# Fitting a helical minibinder to an AraC family regulator

A surface that mixes aromatic rings, charged side chains and exposed backbone poses an awkward chemical problem: a binder has to cover the greasy parts while compensating the polar groups for the water it displaces. This site, on an AraC family transcriptional regulator from Bacteroidota, presented that mixture to a helical minibinder of 92 residues.

The target sequence, possibly one domain of the protein: MKRYIQYDAFNIYSFEEETWPHPMHKHTYFEIIFIREGCGKHLINDNAFTYKKGDVFLLGPEDYHLFEIASKTSFTFIRFSESFVTGSSVGSGKGWTDMIGMLLNSPYQSGGSVIRTEEDKKQLYHLLEVLLYEYSNRHEYTYGLIMDHLLKVILSIIARNLSRQNHLVSSKSSRIVEEILLYIRQHIYTPEKLRMEVIATQFCFSKNYLSIFFKNQTGESLQQYILKYKLRQVENRLHYSNLTLSQIAHEFGFSDISHFSKIFRKYYGMSPKDFRGSIA

The starting binder: GLSREEVERFYRELKAVVEEAFRRKGKSPRLPVFLLERERREALKSGGSEEGIRRLLSMAHDIVFTQNDPEPQRQFRAVRRRVLERMREKRQ

This is the structural model for those sequences.
């Protein structure tokens, strides 16, 4: 399956189409998708959801999707990395970071439009207009601060909509998967805690059961998920730090910089050094 | 499917649009051109198949439209129109 990568740490773009121009695909980034006009179907992780004007979707890097456009549809996409939201504000606090981390790393945010009430749709579209205005003026010195706060407000409204009692249905399996994902996030810089046997013990599973359970719930192996998450953090280090490639590789438990570079090239199409050099 | 010559011609046109999109933003086109080149190779491997050509167009669309710049978007749409017309002619 084709994987699209982000060329910027954060961007907003709009277009309209009568026919969806992309195959089923995954990303290296998060997307918020606003349906400004039109109707059709949105296929996410093998589920079909009708969409109409005003619907909003949130997709993570491992979600795969495409649209089947019924009437000419106008889209606005917001693409961002997790670290853009969590790492761009020192004052956000642990509670915010944990809430947003869980929201953005849930592989099962696939209930169609994440906004159900007309009032929240209206509020999100007002915020989108403010966001678009600020994005058009991104040379202003306050741009980074304002964009950070606006994105956090948008994500908070999405989180509130998803958590509302009458619509929030959570299975035991779904909660366990979310806890495994949170554990991985919390220990991504402590590679010894991410060994399969350690994770299995943490969740009271056998190693074999953990592997089967995770694959059944998410569609991919736990080892592959951990590797992909590490590579997303590597990308963020390349964007937002001056750490050497050796320091980055070590931080995430790659013992061999040649092996690290080969894996990165497999996923990103170029070496980490060349990737950092291509970032504007 | 499209011939090797046709794939190469349309690729060169798409590459030019991608380079323009990034040049207008003061950005290096190295990464997006690498990704587009990879799709060119896959399209040629498929014998210029409709699926291979659609993947090439899809990658170019993602590269160009994420720059949110109307002029390269217009240029892309012009190339896409000609590619789709040519593919339709080949089915006849």
């Amino acid at each position: 399956m084709k994987r699209y990568i982000q060329y910027d740490a954060f961007n907003i773009y709009s277009f309209e189409e009568e026919t969806w121009p992309h195959p089923m695909h995954k990303h290296t980034y998060f997307e918020i998708i606003f349906i400004r006009e039109g109707c059709g179907k949105h296929l996410i992780n093998d589920n079909a959801f009708t969409y109409k004007k005003g619907d909003v979707f949130l997709l993570g890097p491992e979600d795969y999707h495409l649209f089947e456009i019924a009437s000419k549809t106008s889209f606005t996409f917001i693409r961002f990395s997790e670290s853009f939201v969590t790492g761009s504000s020192v004052g956000s606090g642990k509670g915010w970071t944990d809430m947003i981390g869980m929201l953005l790393n849930s592989p099962y945010q696939s209930g169609g439009s994440v906004i159900r009430t007309e009032e929240d749709k209206k509020q999100l579209y007002h915020l989108l207009e403010v966001l678009l205005y600020e994005y058009s003026n991104r040379h202003e010195y306050t741009y980074g601060l304002i964009m950070d706060h606006l994105l956090k407000v948008i994500l908070s409204i999405i989180a509130r909509n998803l958590s509302r009692q009458n619509h929030l249905v959570s299975s035991k399996s779904s909660r366990i998967v979310e806890e495994i994902l949170l554990y991985i996030r919390q220990h991504i810089y402590t590679p010894e805690k991410l060994r399969m046997e350690v994770i299995a013990t943490q969740f009271c599973f056998s190693k074999n059961y953990l592997s089967i359970f995770f694959k059944n719930q998410t569609g991919e192996s736990l080892q592959q998920y951990i590797l992909k998450y590490k590579l997303r953090q590597v990308e963020n280090r390349l964007h937002y730090s001056n750490l050497t490639l050796s320091q980055i590789a070590h931080e995430f438990g790659f013992s061999d910089i040649s092996h690290f570079s080969k894996i990165f090239r497999k996923y990103y199409g170029m070496s980490p050094k060349d990737f950092r050099g291509s970032i504007a | 499917g499209l011939s090797r010559e046709e794939v190469e011609r349309f690729y060169r046109e798409l590459k030019a649009v991608v380079e323009e999109a990034f040049r207008r933003k003061g950005k290096s086109p190295r990464l997006p051109v690498f990704l587009l080149e990879r799709e060119r190779r896959e399209a040629l491997k498929s014998g210029g198949s409709e699926e291979g050509i659609r993947r090439l167009l899809s990658m170019a669309h993602d590269i160009v439209f994420t720059q949110n710049d109307p002029e390269p978007q217009r240029q892309f749409r012009a190339v896409r129109r000609r590619v789709l017309e040519r593919m339709r002619e080949k089915r006849q």

All structures here were computed, and every effect on binding was a prediction drawn from the modelled interface, with nothing measured. Each mutant was compared with the parent sequence, meaning the best design up to that point.

## 1. H61→N

H61→N, in binder helix 3, ranked far worse and was dropped. The histidine had nestled against target F15, P21 and H22, hydrogen bonding to E17 and H22. The mutant could not be placed reliably on the target. Asparagine can also form hydrogen bonds, but probably lacked the reach and ring surface to fill this niche.

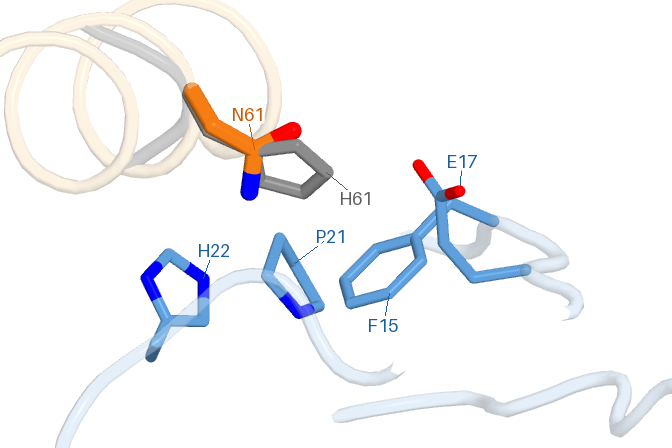
H61→N overlaid on the parent pose, with the old side chain gray, the new one orange, and target F15, E17, P21 and H22 blue. Throughout, dashed lines are the polar contacts of just the one model drawn; the text goes by what most predictions agree on, which may be fewer bonds.

## 2. F65→N

Computed binding fell sharply with F65→N, a turn further along helix 3, so the parent sequence stayed. Phenylalanine had rested against target F15, whereas the mutant gave no trustworthy complex. A small polar amide was presumably a poor cover for that aromatic surface.

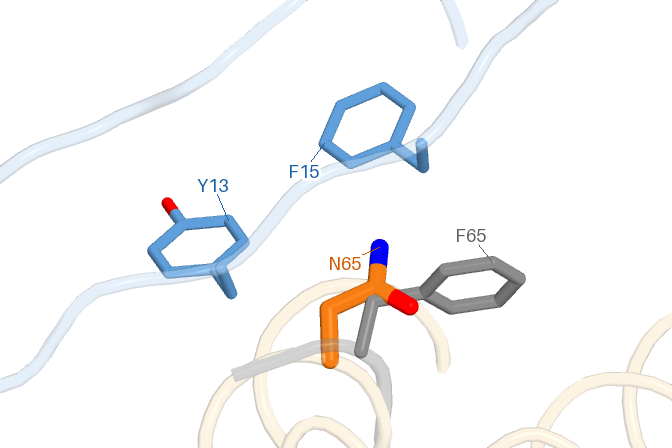
F65→N superimposed on the parent pose, beside target Y13 and F15.

## 3. R77→F

The helix 4 mutation R77→F made a far poorer predicted binder and was set aside. Arginine had formed a salt bridge with target E17 and a hydrogen bond to the backbone of E16. A phenyl ring can supply neither, which may explain why the mutant's position on the target became uncertain.

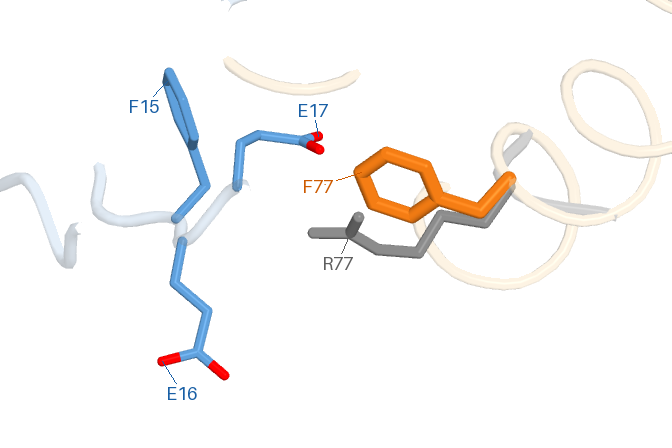
R77→F laid onto the parent pose, with target F15, E16 and E17.

## 4. L31→F

With L31→F in helix 2, the ranking was essentially unchanged, and leucine was retained. It had touched target Y7, M270 and S278. Phenylalanine kept Y7 and M270 but lost S278, and neighbouring binder P32 lost its contact with Y7. The patch seemed to accept a larger hydrophobic group without rewarding it.

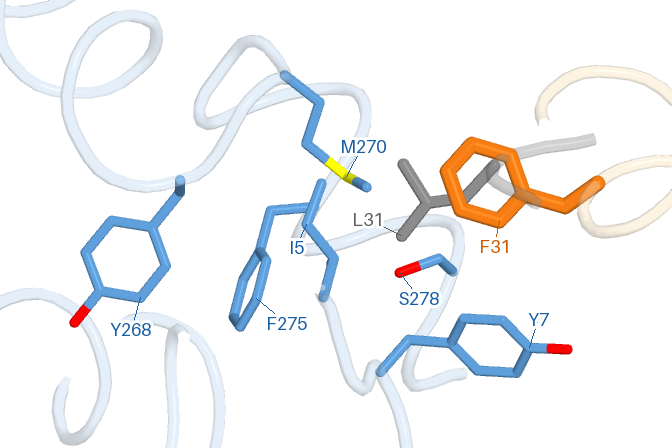
L31→F among target residues including Y7, M270 and S278.

## 5. H61→V

H61→V sent computed binding far down and was not kept. The histidine's contacts with target F15, E17, P21 and H22 gave way to a complex too uncertain to interpret. Valine is short, branched and unable to hydrogen bond through its side chain, so it probably sacrificed both reach and polar pairing.

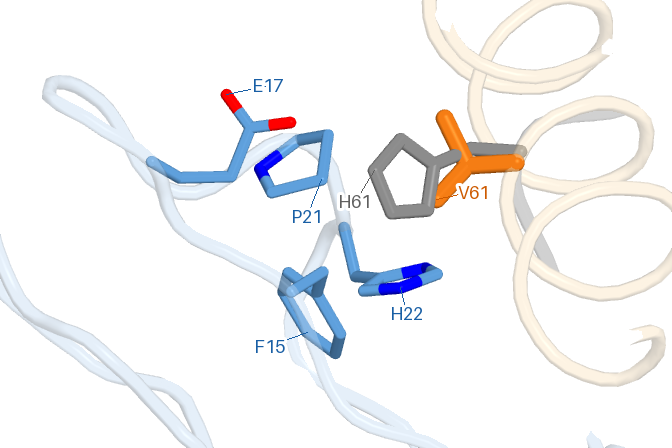
H61→V with target F15, E17, P21 and H22.

## 6. S58→N

The helix 3 mutant S58→N ranked far below the parent sequence, which stood. Serine had hydrogen bonded to target H22 through its backbone and side chain, and no dependable arrangement emerged with asparagine. The larger amide may not have fitted where a compact hydroxyl did.

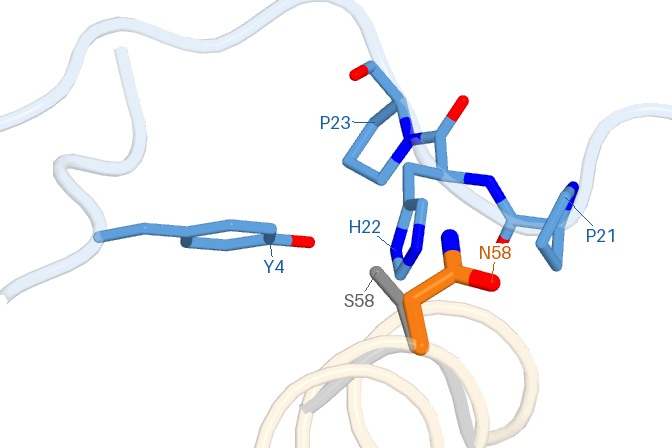
S58→N overlaid on the parent pose, near target Y4, P21, H22 and P23.

## 7. N68→W

N68→W, in the loop after helix 3, was a much poorer predicted binder and was discarded. Asparagine had lain against target Y13 while hydrogen bonding to the backbone of S14. The mutant had no well-defined binding mode, plausibly because a bulky indole could not reproduce the amide's close approach to the target backbone.

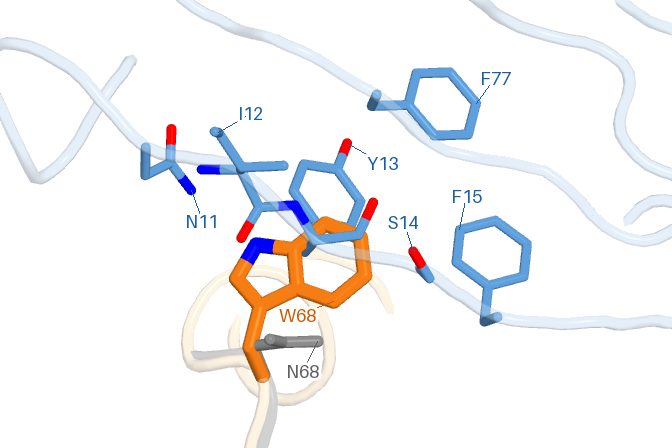
N68→W superimposed on the parent pose, with target residues including I12, Y13 and S14.

## 8. D62→Q

Computed binding went up with D62→Q in helix 3, and this mutant became the parent sequence. Aspartate had contacted target Y4 and formed a salt bridge with target R79; glutamine kept the Y4 contact and gave up the bridge. The contacts alone did not explain the gain, although a neutral amide may have been cheaper to bury than a carboxylate.

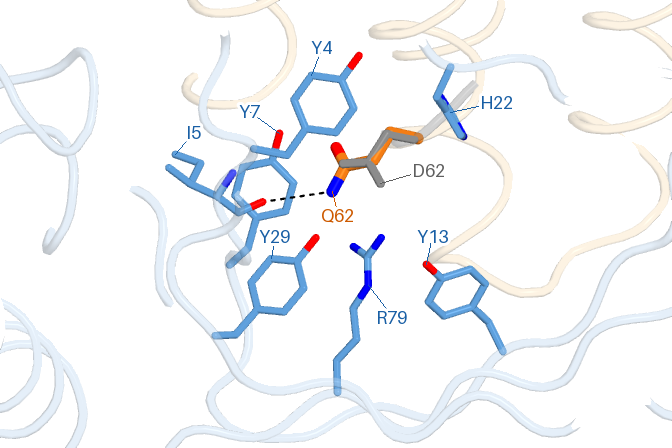
D62→Q among target residues including Y4, H22 and R79.

## 9. N68→E

N68→E ranked far worse than the new parent sequence and went no further. Asparagine had fitted against target Y13 and the S14 backbone, but the glutamate mutant could not be positioned with confidence. Glutamate is longer, charged and lacks the amide's hydrogen bond donor. Together with the tryptophan result, this suggested that the loop needed a compact, neutral partner for the target backbone.

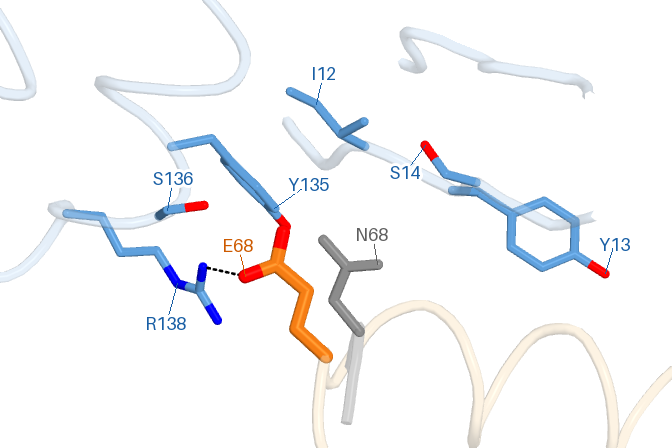
N68→E with target residues including I12, Y13, S14 and R138.

## 10. I63→A

I63→A, in helix 3, gave a better predicted binder and was carried forward alongside Q62. In the parent sequence, isoleucine had only grazed target Y7, yet the smaller alanine sat against the ring. Elsewhere, binder R30 gained a hydrogen bond to the backbone of target G277. Removing bulk may have let the binder settle closer, and alanine also favors a helix.

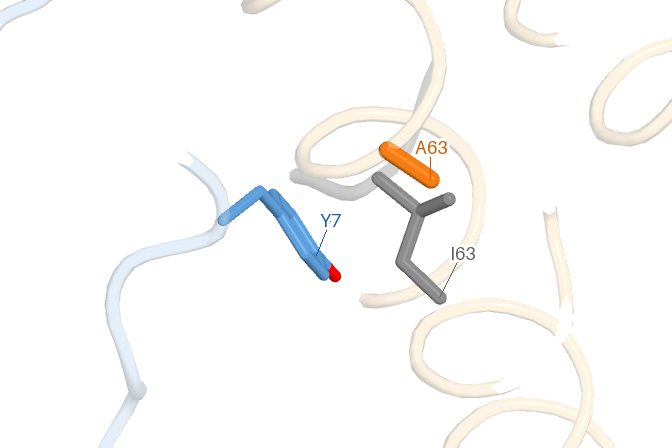
I63→A beside target Y7.

## 11. H61→M

The H61→M mutant ranked worse, so histidine stayed. Methionine preserved the packing with target F15, P21 and H22, but merely touched E17, to which histidine had hydrogen bonded. Its length probably filled the niche better than asparagine or valine, both of which had caused larger drops in the starting binder. The remaining penalty pointed to the missing hydrogen bond or the ring's shape.

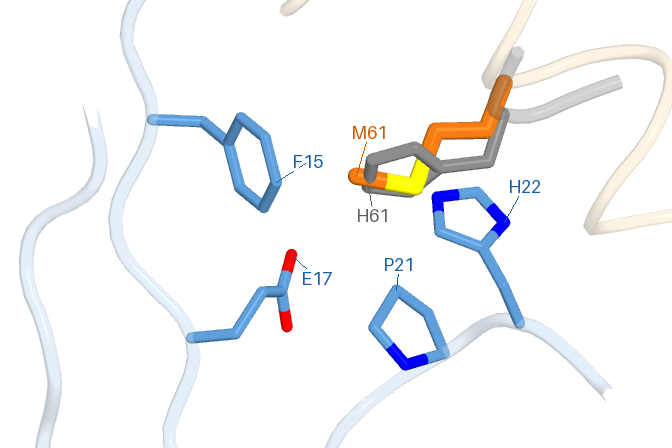
H61→M with target F15, E17, P21 and H22.

## 12. T66→K

T66→K, near the end of helix 3, lowered computed binding greatly and was rejected. Threonine had leaned on target Y13 and made a backbone hydrogen bond to N11. The mutant's placement was unreliable, but a long, charged side chain could well have disturbed such a close fit.

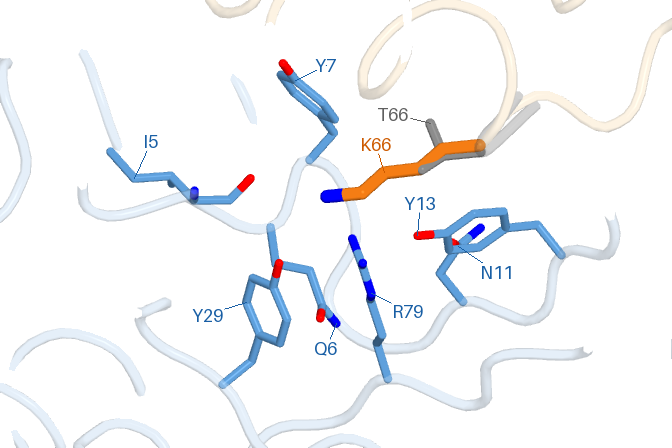
T66→K among target residues including Y7, N11, Y13 and R79.

## 13. R30→S

R30→S, in helix 2, was a poorer predicted binder, and arginine was kept. It had hydrogen bonded to the backbone of target G277 and lain against S278, whereas serine only brushed S278. Binder H61 regained a hydrogen bond to target H22, which did not offset the loss. Serine was probably too short to engage the target's C-terminal end.

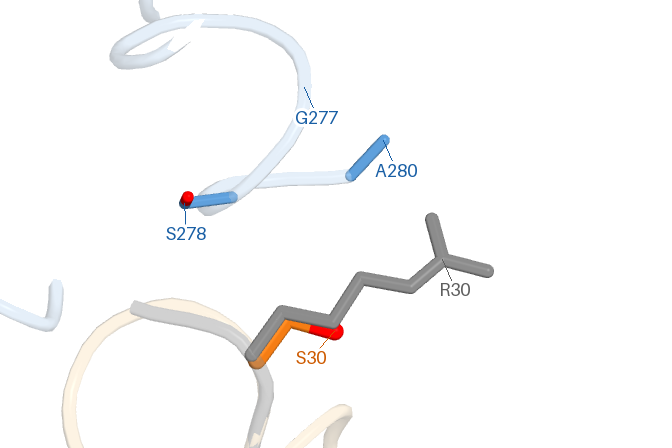
R30→S near target G277, S278 and A280.

## 14. F65→R

The ranking fell steeply with F65→R, leaving the parent sequence in place. Phenylalanine had covered target F15, and with arginine no credible complex was predicted. Since a small amide and a long cation had both fared badly here, the position appeared to need a hydrophobic, perhaps specifically aromatic, surface.

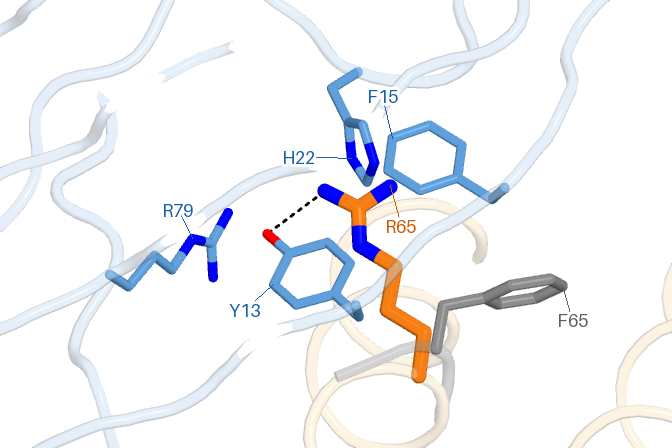
F65→R with target Y13, F15, H22 and R79.

## 15. R55→W

R55→W, in helix 3, ranked better and joined Q62 and A63 in the parent sequence. Arginine had scarcely reached target K2 and P23; tryptophan lay against K2, Y4 and P23. Binder E39 also gained packing with K2, and binder R38 no longer held its positive charge close to that lysine. The broad indole probably helped by adding contact surface while easing charge repulsion.

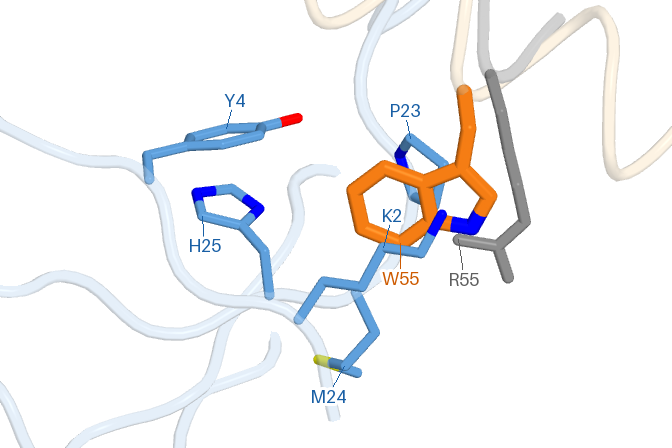
R55→W with target residues including K2, Y4 and P23.

## 16. E39→F

Computed binding went down with E39→F in helix 2, and the mutation was not adopted. Glutamate had lain alongside target K2 and formed a salt bridge with it. Phenylalanine preserved only the packing, suggesting that the charge pairing had been useful.

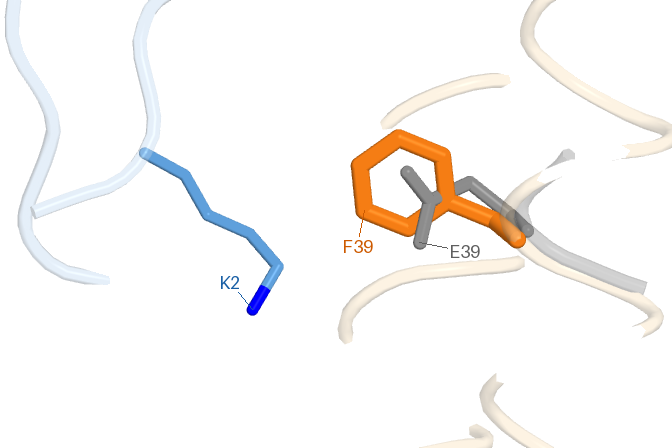
E39→F beside target K2.

## The final design and what this target wants

The best design was the mutant from step 15, carrying R55→W, D62→Q and I63→A. It ranked far better than the start, and its interface was predicted with confidence.

Its sequence: GLSREEVERFYRELKAVVEEAFRRKGKSPRLPVFLLERERREALKSGGSEEGIRWLLSMAHQAVFTQNDPEPQRQFRAVRRRVLERMREKRQ

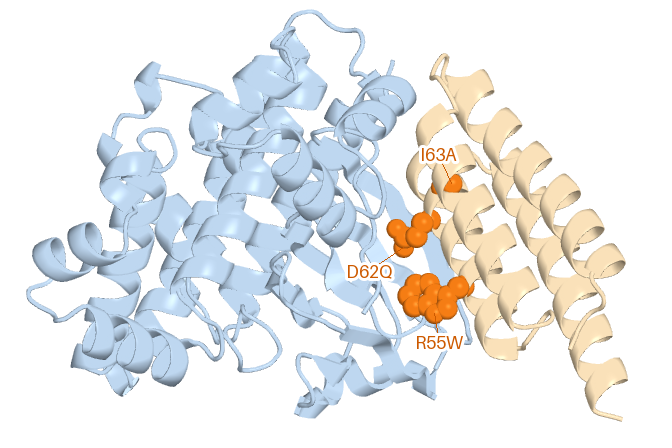
The whole final complex, with the target pale blue, the binder pale orange, and the changed side chains W55, Q62 and A63 as orange spheres.

The predictions favored an interface centred on binder helix 3 and the following loop. They preferred histidine at 61, for packing combined with a hydrogen bond to target E17, and phenylalanine at 65, against target F15. Compact polar residues suited the close approaches: binder S58 at target H22, T66 at N11 and Y13, and N68 along the backbone of I12 and S14.

The same helix did better with a broad aromatic at 55, a small side chain at 63 and a neutral amide at 62, which in the final model hydrogen bonded to target H22 and R79. Around this core, the predictions favored complementary charges, with binder R77 facing target E17 and binder E39 facing target K2. Arginine outranked serine at 30, although the final model showed only its contact with target S278 and no bond to G277. Position 31 accepted leucine or phenylalanine against target Y7 and M270.

For predicted binding, the changes to avoid were larger side chains at 58, 66 and 68, loss of the histidine at 61, polar or charged residues at 65, and phenyl rings in place of the charges at 39 and 77.